# Mutating a helical minibinder against a Nocardioides 2'-5' RNA ligase

The target was a 2'-5' RNA ligase from Nocardioides, or possibly a single domain of it.

Target sequence: MMVSTALLPPEAVLEQLRVLAARLSAIGIAPVAPEEMYVLLARFGNLTPDQVPGLAGALATGLAGTPVATLGFEPPRLLDGGDVAVPLNGDVDQVRALARAVPKIAERERLYVDRRVFRPEIVIARVDPSAGRPLLAERVTLAGTRWASDLWLAEGVSLVRTRWVRGADVSEEARYIPIEPDPAGHEART

The site consisted mostly of strands and loops. It included the target's N-terminal Met1 and Met2, the stretch from Arg43 to Thr48, a strand region bearing Trp164 and Asp169, and an arginine-rich loop around Tyr112 and Asp114.

Starting minibinder, 66 residues: MTKEERIEKFIIEQLEDFKEFSEWLLAHHKRGEYNDEEYIEWYLLNLIQMIRNILEFTIKVLKEPD

Computed backbone of the complex, before any changes:
């Protein structure tokens, strides 16, 4: 099964992204499905069912005590490759630290990982790279006028399963892994 | 299930998953998410991982006591 780690925005923030997606749709830019609107941290490719619980346990242990990041989103921009992205702001350096830590934990579990997928952004739409890019870039910027997201907390990471169905990504959260606070002086109990 | 049936089922699942992955990877390469070097590298790493999974599972099952 194709598996990745991601930060999933809370429903209230996803709703704000859907407002932006509707503005892009109104100007002829097809948004991605809401299930694809997450911050990708790392990609593992195919895992066996037996590897998923081991990875989840290793992430829970290895990420314990990581500070909770307070995040928000900047207005959308059209990237050179045709992606319409919404950049992260706030505690972005803490998210970069997660994107470095997750691959290291996975490699200790003897998993291959694509750590180059991380960008501090969410892709919310895609356009054909051959489309009239200068006019589209201006229209994307205008669609983001006076748009803002609420602040949100990254309190855990998700394992996301992606299927390839008729030429489209179909993703679902397979597991949520809360980042537990590092217990002050707590020892293992029974 | 017999040892042979478990091994066959696992191999088929691994081959089907890799086929799906390779189609996904080619499409994402064509979209520009992976350049040529990244496409080849990620293809090979996932192929190697599939081969390892098949070998390790097959050896493990064949070594189980009957």
């Amino acid at each position: 099964m194709m598996v990745s780690t991601a930060l999933l925005p809370p429903e209230a923030v996803l709703e704000q992204l859907r407002v932006l997606a509707a503005r892009l749709s109104a100007i002829g830019i097809a948004p991605v499905a809401p299930e694809e609107m997450y911050v990708l941290l790392a990609r593992f490719g195919n895992l066996t069912p037996d590897q998923v619980p081991g990875l989840a346990g290793a992430l829970a242990t290895g990420l314990a005590g990581t500070p909770v990041a307070t995040l928000g989103f900047e207005p959308p921009r059209l990237l050179d490759g045709g992606d319409v992205a919404v950049p992260l702001n706030g505690d972005v350096d803490q998210v970069r630290a997660l994107a470095r830590a997750v691959p290291k934990i996975a490699e200790r579990e003897r998993l291959y990982v694509d750590r180059r997928v991380f960008r501090p952004e969410i892709v919310i739409a895609r356009v054909d790279p051959s489309a009239g890019r200068p006019l589209l870039a201006e229209r994307v910027t205008l669609a983001g006028t006076r748009w803002a997201s609420d602040l949100w907390l990254a309190e855990g990471v998700s394992l996301v399963r992606t299927r390839w169905v008729r030429g489209a990504d179909v993703s679902e959260e397979a597991r949520y892994i809360p980042i537990e606070p590092d217990p002050a002086g707590h020892e293992a109990r029974t | 299930m017999t040892k042979e049936e478990r091994i066959e089922k696992f191999i088929i699942e691994q081959l089907e998953d890799f086929k799906e992955f390779s189609e996904w990877l080619l499409a994402h390469h064509k979209r520009g998410e992976y350049n040529d070097e990244e496409y080849i590298e990620w293809y090979l790493l996932n192929l190697i991982q599939m081969i390892r999974n098949i070998l390790e599972f097959t050896i493990k099952v064949l070594k189980e006591p009957d």

The binder's first helix lay against target Thr48, Met2 and Trp164, while its second faced target Asn46 and the Tyr112 loop. All structures here were predicted, and the binding outcomes were computed from them rather than measured. Each mutant was made from the best design so far, called the template, and compared with it.

## 1. W42F

Where W42F was made, the binder's predicted affinity slipped. Trp42, on the second helix, had rested against target Arg43, Phe44, Tyr112, Val113 and Asp114. The smaller phenylalanine picked up target Gly45 but no longer reached Tyr112 or Val113. That shorter reach may have mattered in this background, and the template kept its tryptophan.

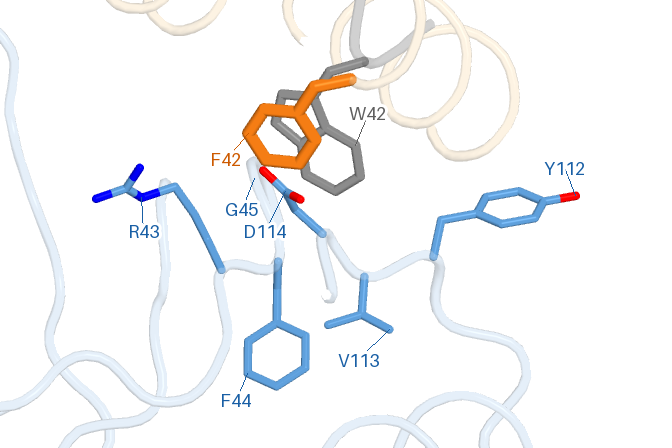
W42F, with the old side chain in gray, the new one in orange, and target Arg43 to Gly45 and Tyr112 to Asp114 in blue. Only one of the repeated predictions is pictured each time, with dashes for its possible hydrogen bonds; some don't hold up in repeat predictions, and the text doesn't count them.

## 2. R31Y

R31Y was predicted to be highly detrimental to binding. Arg31, at the end of the first helix, had lain against target Arg126 despite their like charges, whereas tyrosine only grazed target Pro129. Further along the helix, Asp17 lost its backbone hydrogen bond to target Asn46, and Glu20 lost target Met2 and its salt bridge to Arg163. Arginines can stack on one another, so the original pairing may have helped seat the helix.

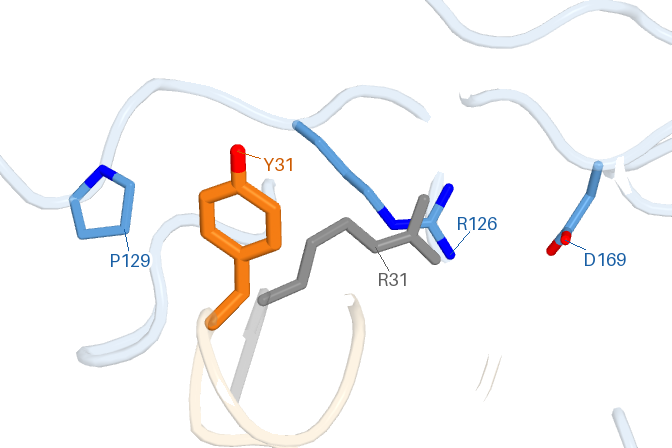
R31Y with target Arg126, Pro129 and Asp169.

## 3. F10Y/D17E

The F10Y/D17E mutant performed worse than the template in the prediction. On the first helix, Tyr10 only brushed target Thr48, where phenylalanine had made firm contact. Glu17 kept the hydrogen bond to the target's Met1 backbone and reached Arg161 for a salt bridge, but gave up the bond to target Asn46. Binder Glu20 also lost its pairing with target Arg163. Either mutation could have been responsible.

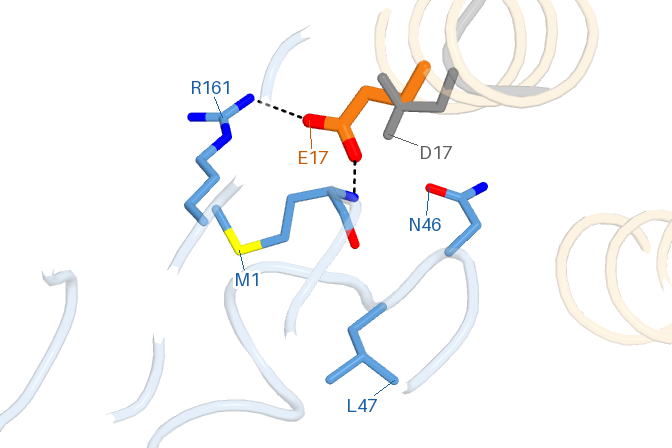
D17E with target Met1, Asn46, Leu47 and Arg161.

## 4. D17Y/W42Y

With D17Y/W42Y swapped in, the design ended up a weaker predicted binder. Tyr17 leaned on target Met1 without the aspartate's hydrogen bonds. Tyr42 bonded to the backbone of target Gly45, but of the surface the tryptophan had covered it retained only Asp114. Both positions gave something up, and their effects could not be separated.

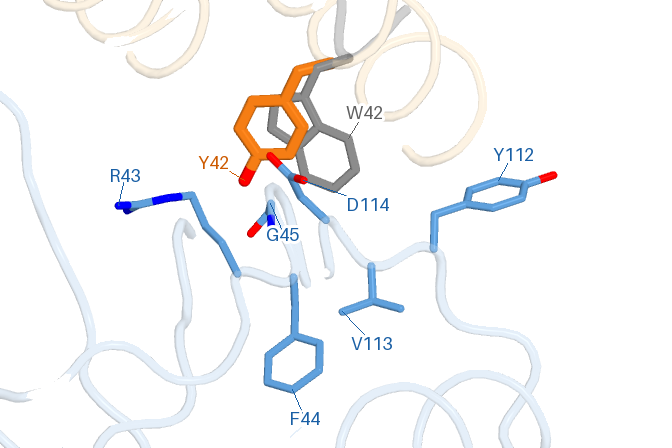
W42Y with target Arg43 to Gly45 and Tyr112 to Asp114.

## 5. W42R

The W42R mutation left predicted affinity about unchanged. Arginine gave up most of the tryptophan's packing but formed a salt bridge with target Asp114, which plausibly compensated. Binder Asn46 also moved its hydrogen bond from the backbone of target Asn46 to that residue's side chain. With no net gain, the starting design remained the template.

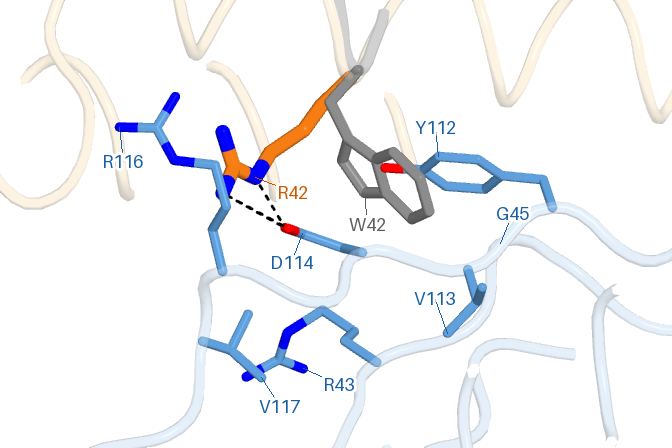
W42R with target residues including Arg43, Tyr112, Asp114 and Arg116.

## 6. N46R/Q49M

When N46R/Q49M was introduced, computed affinity fell steeply. Binder Asn46 and Gln49, a turn apart on the second helix, had both hydrogen-bonded to the backbone of target Asn46, and Gln49 had also touched target Tyr112. The mutant could not be placed reliably, so its contacts were unknown. Amides suit exposed backbone, and a long arginine and a nonpolar methionine were probably poor substitutes.

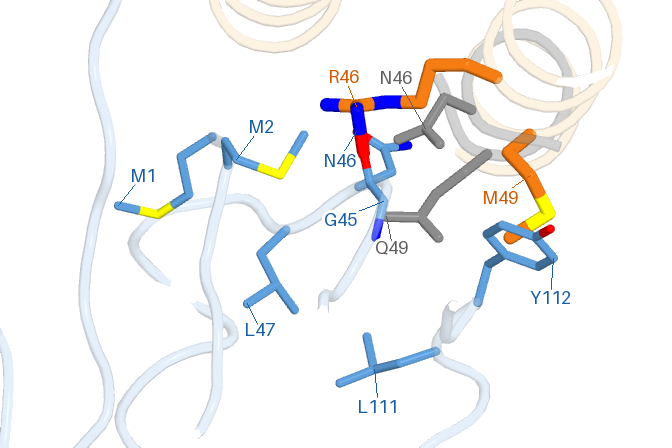
N46R/Q49M with target residues including Gly45, Asn46, Leu47 and Tyr112.

## 7. R31T

Relative to the template, R31T was expected to be detrimental to binding. The short threonine lost the contact with target Arg126 and found no lasting replacement. As with tyrosine here, binder Asp17 and Glu20 shed contacts too, which supported the idea that Arg31 helped position the first helix.

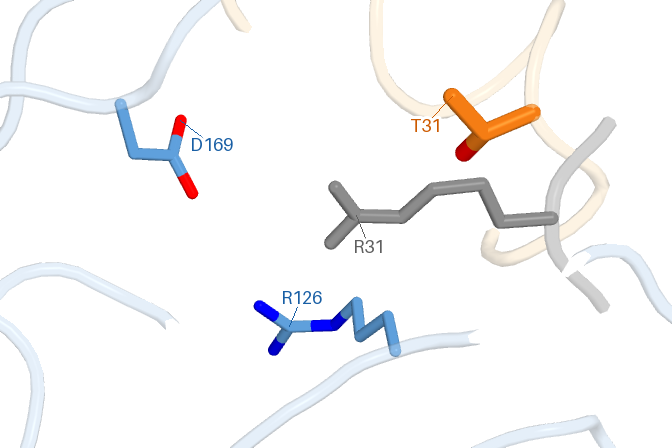
R31T with target Arg126 and Asp169.

## 8. A27K

In the modelling, the A27K mutant performed far worse than the template. Ala27, on the first helix, had sat directly against target Trp164. The lysine mutant gave no trustworthy binding geometry. Most likely, a spot that fitted a methyl group beside an indole ring could not accommodate a long, charged chain.

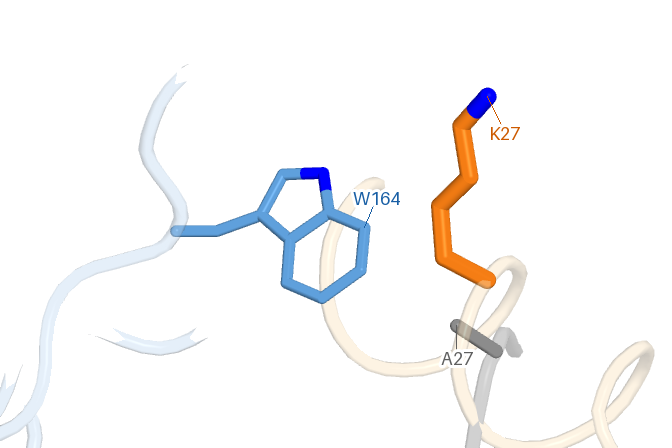
A27K with target Trp164.

## 9. Q49E

Swapping in Q49E made for a weaker predicted binder. Glutamate lost the glutamine's hydrogen bond to the target Asn46 backbone and its contact with Tyr112, and merely skimmed target Arg110. Contacts on the first helix were reshuffled as well. The two side chains have almost the same shape, so the likely cause was the missing hydrogen-bond donor or the added charge.

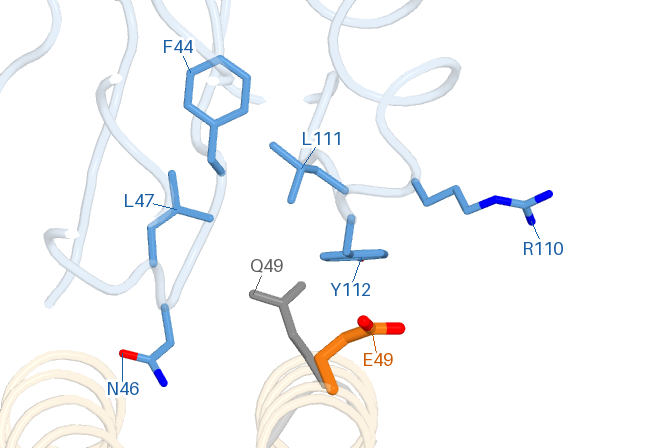
Q49E with target residues including Asn46, Arg110 and Tyr112.

## 10. F10M

The F10M mutation spared predicted affinity. Methionine made only glancing contact with target Thr48, where the ring had rested, and binder Asn53 gained a hydrogen bond to target Gln51. This edge of the interface seemed to tolerate another hydrophobic residue, but the mutation was not carried forward.

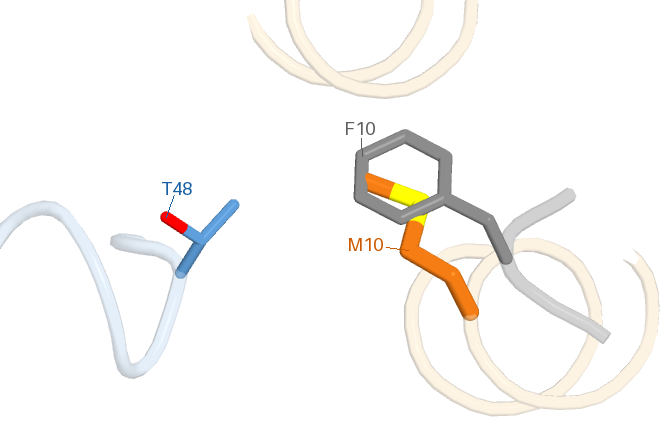
F10M with target Thr48.

## 11. W24F

Where W24F was made, predicted affinity dropped sharply. Trp24, on the first helix, had nestled among target Met2, Arg43 and Trp164 while hydrogen-bonding to Asp169. Phenylalanine touched all these residues but had no ring NH to donate, and binder Asp17 also lost its bond to target Asn46. Aromatic packing alone was apparently not enough here.

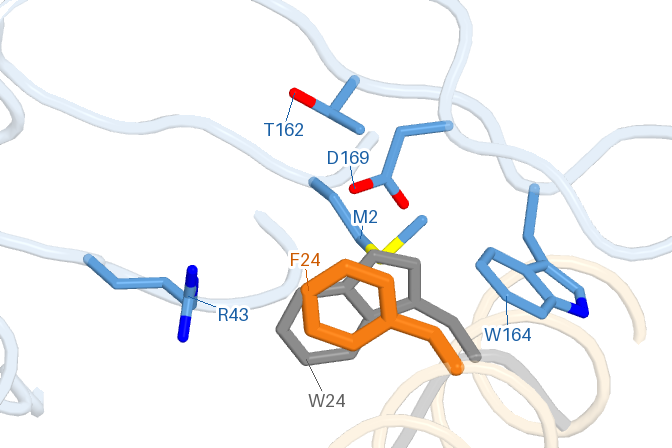
W24F with target Met2, Arg43, Thr162, Trp164 and Asp169.

## 12. Y43F

Y43F was predicted to benefit binding, and this mutant became the template. Neither tyrosine nor phenylalanine at this second-helix position made a persistent target contact. Elsewhere, binder Glu56 gained a salt bridge to target Arg110, and Asn53 a hydrogen bond to target Gln51, though the latter had also appeared in weaker mutants. Removing the hydroxyl may have adjusted the binder's own packing, but the contacts did not establish a cause.

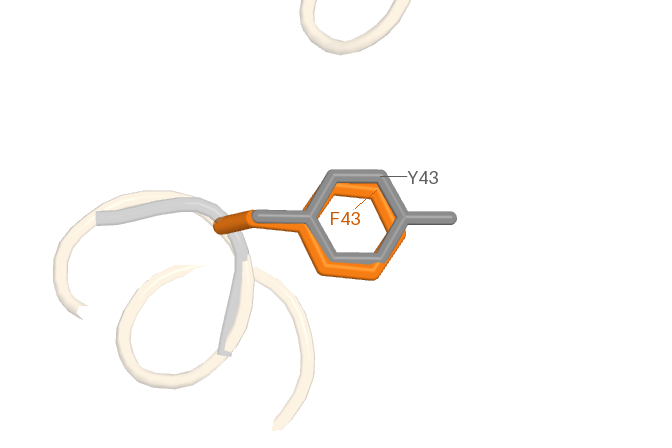
Y43F, with no target residue near enough to be drawn.

## 13. Q14M

The Q14M mutant outperformed the Y43F template in the prediction and replaced it. On the first helix, Gln14 had scarcely reached target Thr48, whereas methionine settled against it. A nonpolar chain of similar length probably suited the threonine's methyl group better. The gain came even though binder Trp42 lost contact with target Arg43.

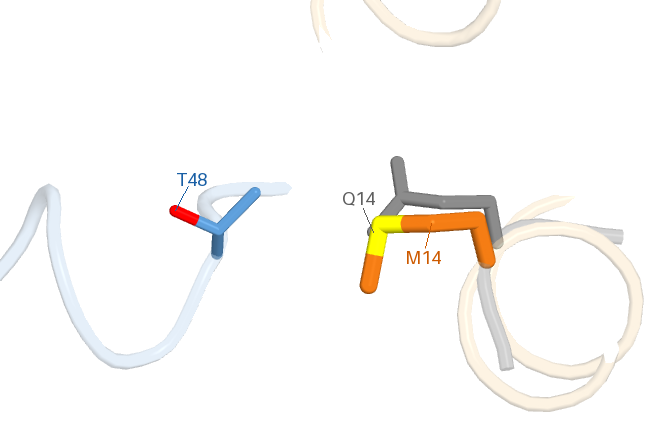
Q14M with target Thr48.

## 14. E13K/W42F

With E13K/W42F swapped in, the design ended up a stronger predicted binder, and both mutations joined the template. Position 13, on the first helix, held no stable target contact before or after. Phe42 again traded target Tyr112 and Val113 for Gly45, and it restored contact with Arg43. Target Arg116 changed partners, leaving binder Glu38 and Glu41 for a salt bridge with Glu33, while binder Tyr34 came to rest on target Asp114.

W42F alone had been unfavorable in the starting design. The difference could have come from Lys13, from the Y43F/Q14M background, or from their combination with Phe42.

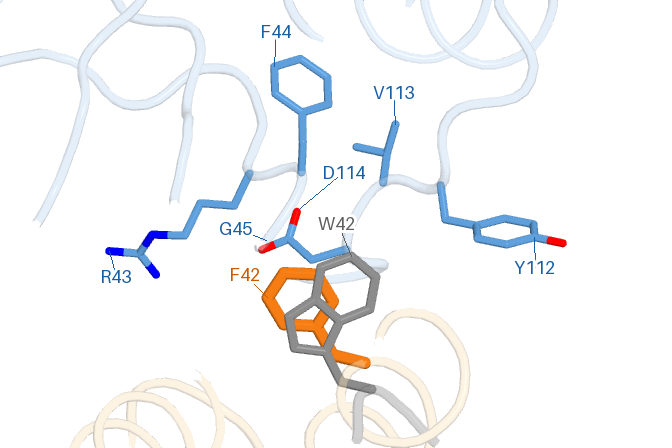
W42F with target Arg43, Phe44, Gly45, Tyr112, Val113 and Asp114.

## 15. N46F

The N46F mutation severely compromised predicted affinity. Binder Asn46 had been hydrogen-bonded to the backbone of target Asn46, and no dependable arrangement of the complex emerged for the mutant. A phenyl ring could not supply that bond and was probably too bulky so close to the strand.

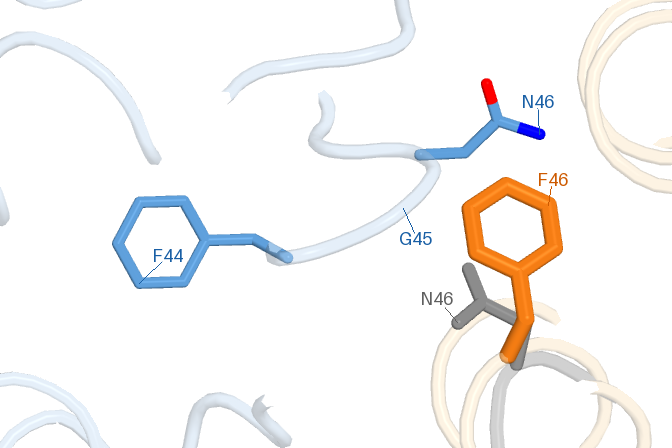
N46F laid onto the template's pose, with target Phe44, Gly45 and Asn46.

## 16. N46G/R52F

On making N46G/R52F, the binder's computed affinity declined, and the template was retained. Gly46 lost the hydrogen bond to the target Asn46 backbone. Arg52, further along the second helix, had lain beside target Arg110 and bonded to its backbone despite the like charge, whereas Phe52 made no sustained contact. Target Arg116 also returned from binder Glu33 to Glu41. Either lost hydrogen bond, or glycine's tendency to loosen a helix, could have contributed.

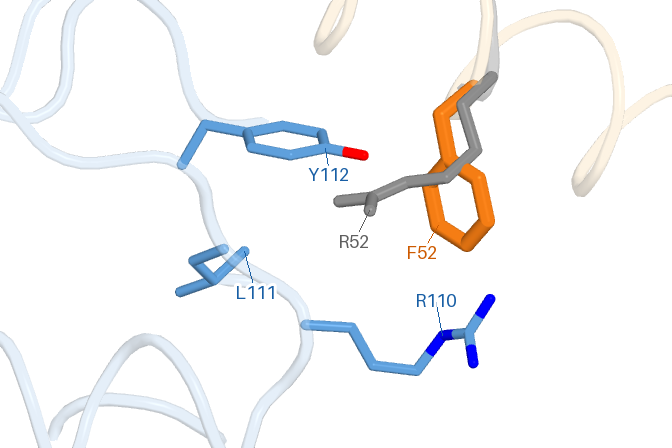
R52F with target Arg110, Leu111 and Tyr112.

## What the predictions favored

The best design was the product of mutant 14, carrying E13K/Q14M/W42F/Y43F, and it was predicted to bind far better than the starting design.

Final sequence: MTKEERIEKFIIKMLEDFKEFSEWLLAHHKRGEYNDEEYIEFFLLNLIQMIRNILEFTIKVLKEPD

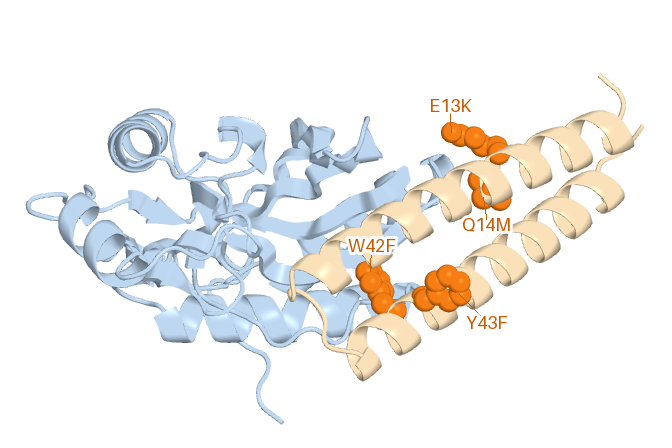
The final complex, with the target in pale blue, the binder in pale orange and the side chains that differ from the start as orange spheres.

On the binder's first helix, the predictions favored a tryptophan at 24, able both to pack among target Met2, Arg43 and Trp164 and to donate a hydrogen bond to Asp169. They also favored a small residue at 27 against target Trp164, and nonpolar side chains at 10 and 14 beside target Thr48. Binder Asp17 and Glu20 supplied polar links around the target's N-terminus and Arg163.

On the second helix, they favored amides at 46 and 49 to engage the target backbone at Asn46, with binder Leu45 and Ile48 covering target Tyr112. Position 42 was more adaptable: arginine matched tryptophan in the starting design, while phenylalanine fared differently depending on the accompanying mutations. Phenylalanine was preferred to tyrosine at 43, even without a steady target contact.

The changes to avoid were a long, charged residue at binder position 27, loss of the hydrogen-bonding groups at 24, 46 or 49, and removal of an arginine merely because it sat near another. Both replacements of Arg31 lowered predicted affinity, as did the double mutant that removed Arg52.